User: The target is a bacterial acyl carrier protein: MSDQIETMINEVFIESFEIEENELVPEANIFEDLGLDSLDVVDLVVALQKKFKVEIRTDERIKEIRTLKDLSHFIKELQSDGVGGKASESISESAG

The starting antibody Fv is: VH: EVTLKESGPALVKPTQTLTLTCTFSGFPLNTPENIVGWIRQPPGKALEWLANINYRLKQQYNPSLKNRLTISKDTSKNQVVLTMTNMDPVDTATYYCARWYDAWIDVWGQGTMVTVSS VL: DIQMTQSPSSLSASVGDRVTITCLASEDILEYLAWYQQKPGKAPKLLIYAASKLQSGVPSRFSGSGSGTDYTLTISSLQPEDFATYYCQQRGAIPYTFGGGTKVEIK

A model of the two together, with the target as the first chain:
């Protein structure tokens, strides 16, 4: 599951920002290593919302994201919190 | 206090190259939050975004004008420079330098009027 | 390019009136929209960002709303100093485009 989320994130960076795949390591800093600016962050948010079907733009945690690993963890949290728009309690039975 | 001030010629002849300088203070152009750009406004008409430059000196241009525009930063000064080639009377406008902060234009310079006529 | 259509192009209103200005985008801009006030001979001033967030130092009588393609700037009680032209701007896609403006005249 984390490999799929990481792969999908990497696709966004390659397609939207023309970043080469070999730069997309988990510890890469989105700003310092990948060179995004605050305008690029908006484009990134739009692309990720489309890719993962989650609402990112209004979540204040996006401001704390620095690395691709941080971003991957954030996406996993959003998908866990908003499982397909279902009610939160009755749906997330991992054993069932 | 954040300020931006435009400087350059008030009059340019058709076909000449316009060079405008934006001198800014009160913020560094060395972090992802700060971007400096140029917007113009022809007399009585809508604003038109031209170009941006960021902390990595990455440039963005309005696609309709990309082949006529160059934006750069003077690495020894707090100055951003715009050049626009092959000026035409339709390019007569007030040219504004502006700062984007956290993805939104929050501060504008006072603008400089550039008239293009023979 | 995303076209931004503002309406009305001009209006006259009395001090104390509620004024509503609309901005229609040619495609969904996901609330990546700003409103600016410009007084004659002056640079624009940011009022509202992210469709509805009030810029620091801007009076609370200004508010923004909308989503998708339809956006609104409201001045709840027009003041004499609100005489100006108002512009919307989208930043959802390059080129970042502005509306044609709405001139608000007092009286």
């Amino acid at each position: 599951m984390s490999d799929q989320i990481e792969t999908m994130i990497n696709e966004v960076f390659i397609e939207s920002f023309e970043i080469e795949e070999n730069e997309l390591v988990p510890e890469a800093n989105i700003f310092e290593d990948l060179g995004l600016d605050s305008l690029d962050v908006v484009d990134l948010v739009v692309a990720l919302q489309k890719k993962f079907k989650v609402e990112i733009r209004t979540d204040e945690r996006i401001k704390e994201i620095r690395t691709l690993k941080d971003l991957s963890h954030f996406i996993k949290e959003l998908q866990s919190d908003g499982v397909g728009g279902k009610a939160s309690e009755s749906i997330s039975e991992s054993a069932g | 206090e954040v300020t931006l001030k435009e400087s350059g010629p008030a009059l340019v002849k058709p076909t000449q190259t316009l060079t405008l300088t934006c001198t800014f203070s009160g913020f560094p152009l060395n972090t992802p939050e700060n971007i400096v750009g140029w917007i113009r406004q022809p007399p009585g008409k809508a604003l038109e975004w031209l170009a941006n430059i960021n902390y990595r000196l990455k440039q963005q241009y309005n696609p309709s004008l990309k082949n006529r525009l160059t934006i750069s930063k003077d690495t020894s000064k707090n100055q951003v420079v715009l050049t626009m080639t092959n000026m035409d009377p339709v390019d007569t406008a007030t040219y504004y330098c502006a700062r984007w902060y956290d993805a939104w234009i929050d501060v504008w310079g006072q603008g400089t009027m550039v008239t293009v006529s023979s | 390019d995303i076209q931004m259509t503002q309406s009305p192009s001009s209006l006259s209103a009395s001090v104390g009136d509620r004024v509503t200005i609309t901005c229609l985008a040619s495609e969904d801009i996901l609330e990546y929209l700003a409103w600016y006030q410009q007084k004659p001979g002056k640079a624009p001033k940011l009022l509202i960002y992210a469709a509805s967030k009030l810029q620091s130092g801007v009076p609370s009588r200004f508010s923004g709303s909308g989503s998708g393609t339809d956006y609104t700037l409201t001045i709840s009680s027009l003041q004499p100093e609100d005489f100006a032209t108002y512009y919307c701007q989208q930043r959802g896609a390059i080129p970042y485009t502005f509306g044609g403006g709405t001139k608000v005249e007092i009286k």

What is the site like?

Reply: It is mostly helical. On the target, acidic Asp37, Asp40 and Asp43 lie beside hydrophobic Leu39, Val42 and Val46. The heavy chain (HC) covers the Asp37 region, while the light chain (LC) reaches the valines and target Arg57. Numbering is sequential along each chain. All structures here are modeled, so every effect on binding is a prediction, not a measurement.

User: The first candidate combines HC L57D and Q60R in CDR-H2. Leu57 has no stable target contact, and Gln60 only grazes target Leu39. What happens?

Reply: It is predicted to bind better and becomes the current lead. HC Arg60 forms salt bridges with target Asp37 and Asp40 and rests against Leu39. HC Asp57 makes no lasting contact, and HC Tyr55 loses its packing against target Leu36. The new charge pairing probably explains the gain, though this candidate cannot separate the two mutations.

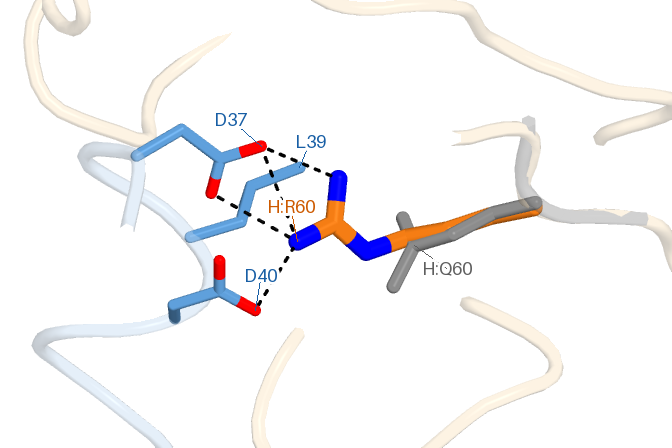
HC Q60R, with the old side chain in gray overlaid on the new pose, the new one in orange, and target Asp37, Leu39 and Asp40 in blue. Only one of the repeated predictions is pictured each time, with dashes for its possible hydrogen bonds; only those that persist from model to model count as bonds in the text.

User: HC Arg56 hydrogen-bonds to the target's Glu32 backbone and lies against Gly35. What about R56Y?

Reply: Computed binding goes down, so Arg56 stays. Tyrosine keeps both contacts, so the cost may come from losing positive charge near an acidic surface.

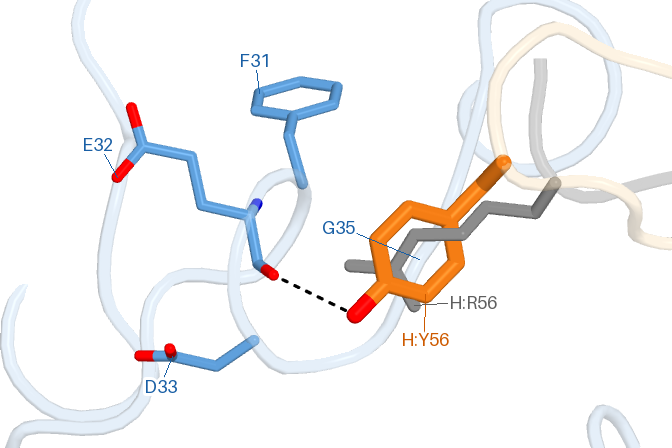
HC R56Y beside target Phe31, Glu32, Asp33 and Gly35.

User: And HC R60N, replacing the arginine that meets target Asp37, Leu39 and Asp40?

Reply: This candidate is far less likely to bind, by the model, and is dropped. Asparagine holds none of those contacts, presumably because it is short and uncharged.

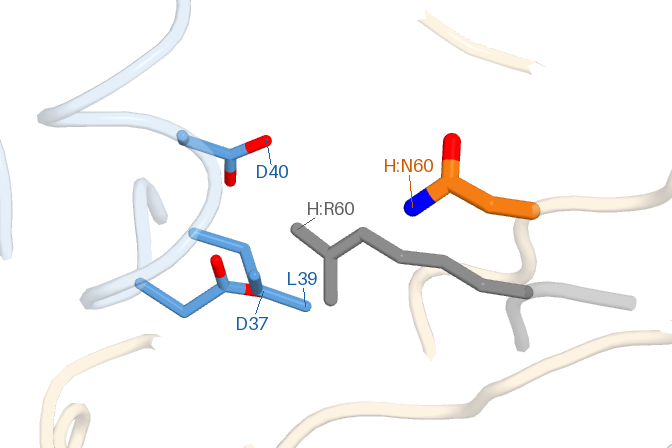
HC R60N with target Asp37, Leu39 and Asp40.

User: LC Tyr32, in CDR-L1, sits against target Val42 and Arg57. What does Y32T do?

Reply: Predicted binding is about the same, and the current lead keeps tyrosine. Threonine only brushes target Val42 and Val46, suggesting that the ring's packing adds little.

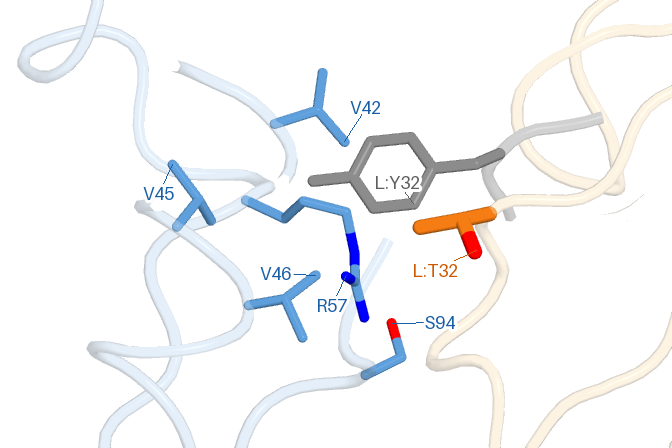
LC Y32T near target Val42, Val45, Val46 and Arg57.

User: In CDR-H2, HC Tyr55 hydrogen-bonds to the target backbone at Phe31 and Leu36 and leans on Asp37. How does Y55R fare?

Reply: It is expected to help, and it joins the current lead. Arginine keeps both backbone bonds but gives up the packing against target Asp37. It likely suits this spot by pairing hydrogen-bond donors with a charge that complements the nearby acids.

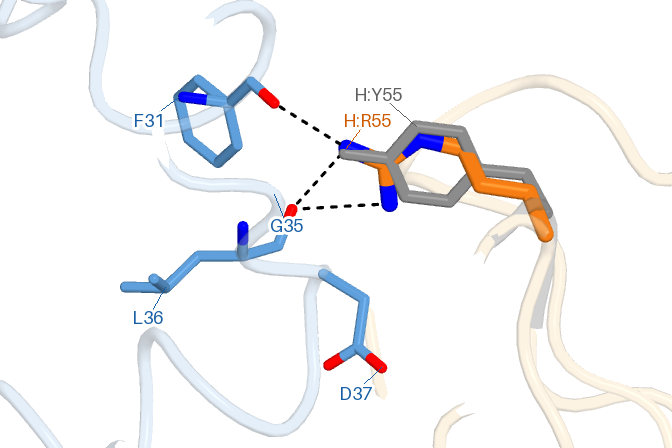
HC Y55R beside target Phe31, Gly35, Leu36 and Asp37.

User: What about HC R60H, where arginine pairs with target Asp37 and Asp40 and touches Leu39?

Reply: Computed binding falls sharply, so arginine remains. Histidine hardly reaches target Asp40, and HC Ala103 loses its contact with target Leu39. A shorter, mostly neutral side chain seems unable to span the two aspartates.

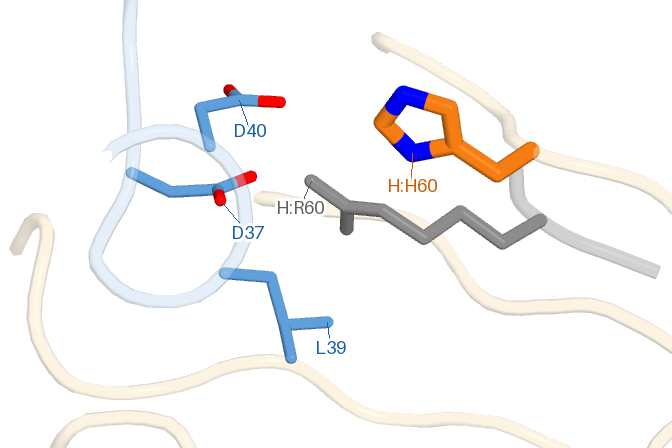
HC R60H with target Asp37, Leu39 and Asp40.

User: LC Arg91, in CDR-L3, rests on target Val42 in the current lead. What does R91V do?

Reply: The model makes this candidate more likely to bind, and it becomes the current lead. Valine only skims target Val42, and HC Ala103 no longer packs against target Leu39, so the contacts do not explain the gain. Possibly it helps to remove a bulky, charged group from beside a hydrophobic patch.

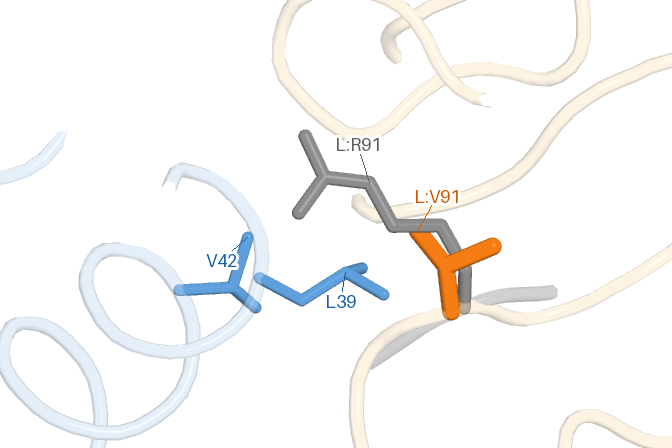
LC R91V near target Leu39 and Val42.

User: HC Arg60 still engages target Asp37, Leu39 and Asp40. How does R60K compare?

Reply: It is predicted to bind worse and is set aside. Lysine forms salt bridges with target Asp40 and Asp43 but lets go of Asp37 and Leu39. Charge alone appears insufficient, and arginine's broad, flat guanidinium group may fit this spot better.

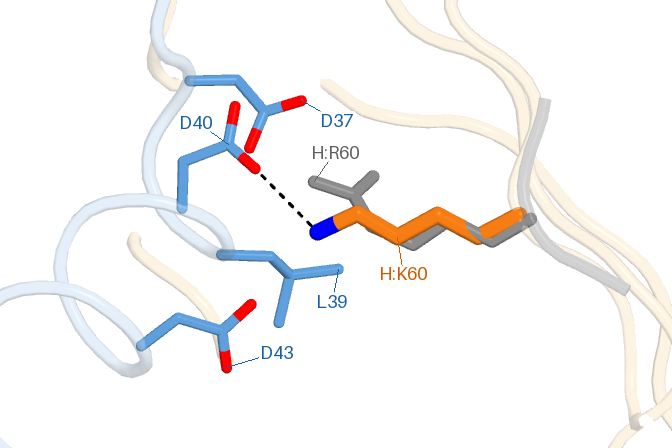
HC R60K with target Asp37, Leu39, Asp40 and Asp43.

User: LC Leu30, in CDR-L1, touches target Val46, and its backbone hydrogen-bonds to target Arg57. What about L30M?

Reply: Computed binding is essentially level, so leucine stays. Methionine preserves both interactions and also reaches target Gln49, with no evident benefit.

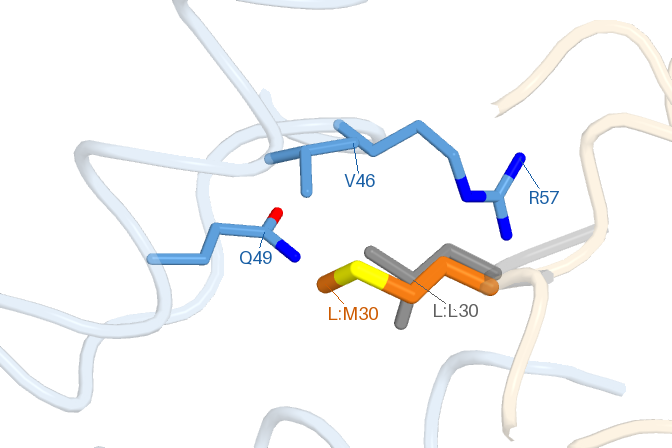
LC L30M beside target Val46, Gln49 and Arg57.

User: Another candidate pairs HC I35Y with K58R. Ile35, in CDR-H1, lies against target Asp37 and Leu39, while Lys58, in CDR-H2, forms a salt bridge with target Asp40. What is the result?

Reply: The pair is expected to hurt badly, and neither mutation is kept. Both positions retain their contacts, while HC Tyr35 adds a hydrogen bond to target Asp40, and HC Arg58 packs against target Phe17 and bonds to its backbone. But the pose shifts: HC Arg60 trades target Asp37 for Asp43, and HC Ala103 regains target Leu39. That rearrangement may outweigh the added contacts, though neither mutation can be blamed alone.

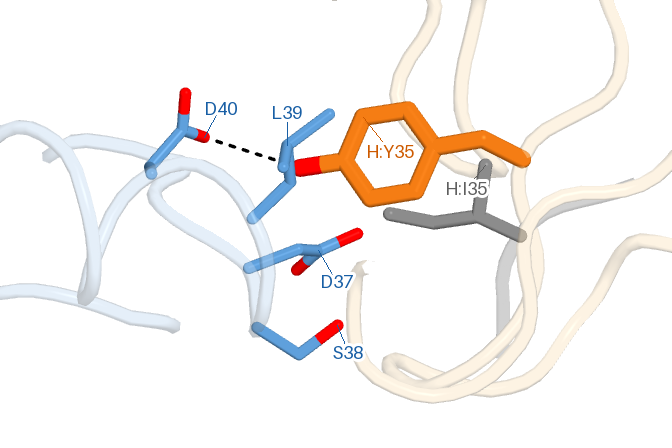
HC I35Y with target Asp37, Ser38, Leu39 and Asp40.

User: HC Arg55 bonds to the target backbone at Phe31 and Leu36. What happens with R55F?

Reply: Binding becomes less likely, by the model, and the current lead stands. Phenylalanine settles against target Gly35 and Asp37, while HC Arg56 loses its contact with that glycine. The probable cost is a ring with neither hydrogen-bond donors nor charge.

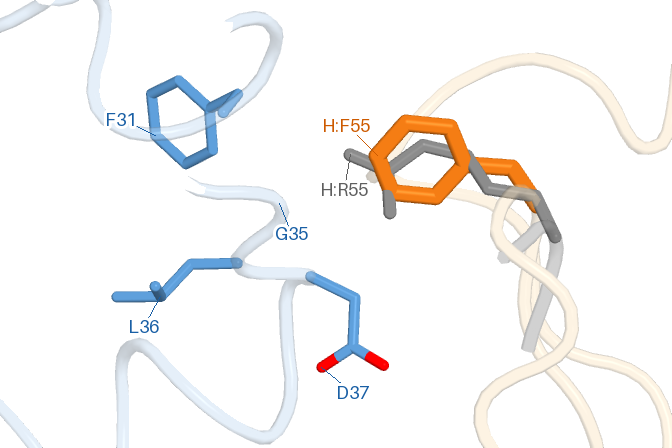
HC R55F beside target Phe31, Gly35, Leu36 and Asp37.

User: And HC R60Y, in place of the arginine contacting target Asp37, Leu39 and Asp40?

Reply: Computed binding drops, so the mutation is not kept. Tyrosine makes just a hydrogen bond to target Asp40, and HC Lys58 loses its salt bridge to the same residue. A neutral hydroxyl seems only a partial substitute for arginine.

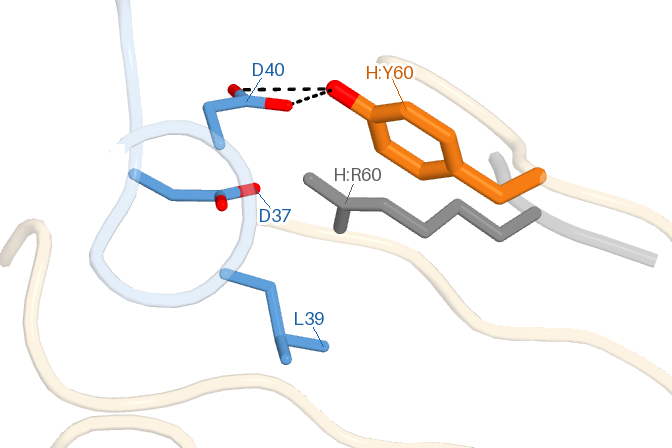
HC R60Y with target Asp37, Leu39 and Asp40.

User: What about HC R55K with R60L? Arg55 bonds to the backbone of target Phe31 and Leu36, and HC Arg60 meets target Asp37, Leu39 and Asp40.

Reply: This candidate is predicted to bind far worse and is dropped. HC Lys55 keeps only the bond to target Phe31, and HC Leu60 finds no stable partner. The other variants at position 60 point to the lost salt bridges, but the two effects are not separated here.

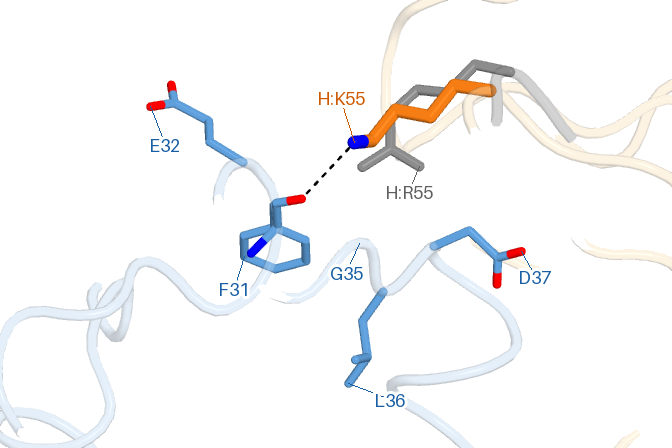
HC R55K near target Phe31, Glu32, Gly35, Leu36 and Asp37.

User: HC Ile35 packs against target Asp37 and Leu39. What does I35L do?

Reply: It is expected to make little difference, and isoleucine stays. Leucine keeps both contacts, and the backbone of HC Glu33 gains a hydrogen bond to target Ser38. Either aliphatic side chain appears to fill the space.

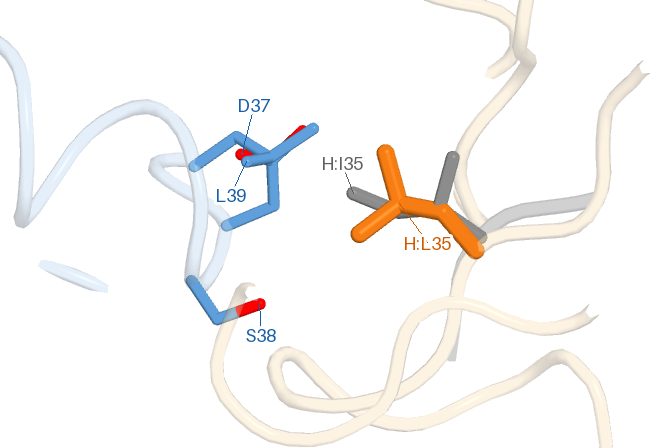
HC I35L with target Asp37, Ser38 and Leu39.

User: In the current lead, LC Tyr32 touches target Val42, Val46 and Arg57. How does Y32N fare?

Reply: Computed binding hardly moves, so the current lead is unchanged. Asparagine only grazes the two valines, while LC Leu30 picks up packing against target Arg57. As with threonine, the ring looks dispensable.

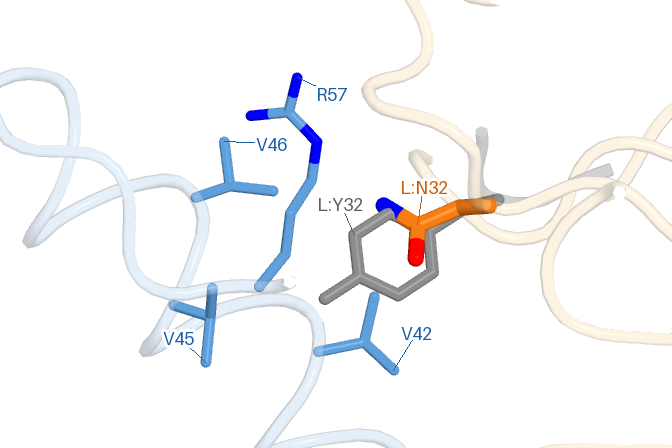
LC Y32N near target Val42, Val45, Val46 and Arg57.

User: Which candidate ranks highest overall?

Reply: The one carrying HC Y55R, L57D and Q60R with LC R91V. It is predicted to bind far better than the start, and its interface is modeled with confidence.

Its sequence is: VH: EVTLKESGPALVKPTQTLTLTCTFSGFPLNTPENIVGWIRQPPGKALEWLANINRRDKQRYNPSLKNRLTISKDTSKNQVVLTMTNMDPVDTATYYCARWYDAWIDVWGQGTMVTVSS VL: DIQMTQSPSSLSASVGDRVTITCLASEDILEYLAWYQQKPGKAPKLLIYAASKLQSGVPSRFSGSGSGTDYTLTISSLQPEDFATYYCQQVGAIPYTFGGGTKVEIK

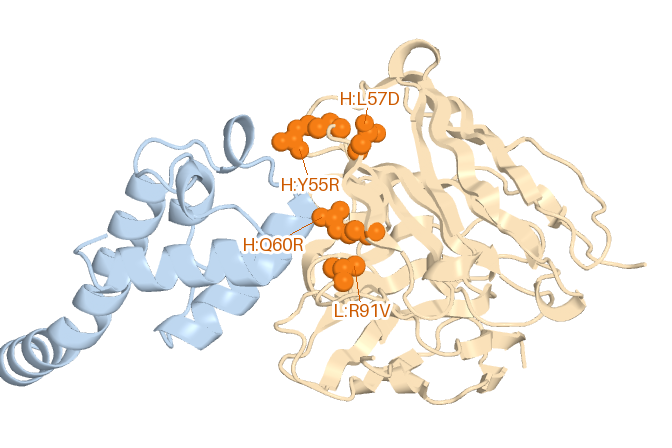
The whole final complex, with the target in pale blue, the binder in pale orange and the side chains that differ from the start as orange spheres.

User: What does this target want from a binder?

Reply: The predictions favor positively charged hydrogen-bond donors in CDR-H2. The clearest case is HC Arg60, which spans target Asp37 and Asp40 and which even lysine does not match. Arginine is also preferred at HC 55 and 56, where it bonds to the target backbone.

Around these, HC Asn54 bonds to target Asp37, HC Lys58 pairs with target Asp40, and the backbones of HC Pro32 and Ala103 hold target Ser38. HC Trp100 and LC Tyr96 cover target Leu39. None of these binder positions is varied alone, so their importance is inferred from contacts.

The model accepts isoleucine or leucine at HC 35, prefers valine to arginine at LC 91, and tolerates the mutations tried at LC 30 and 32. It disfavors aromatic replacements for the CDR-H2 arginines, short neutral side chains at HC 60, and extra contacts that come at the price of HC Arg60's salt bridge to target Asp37.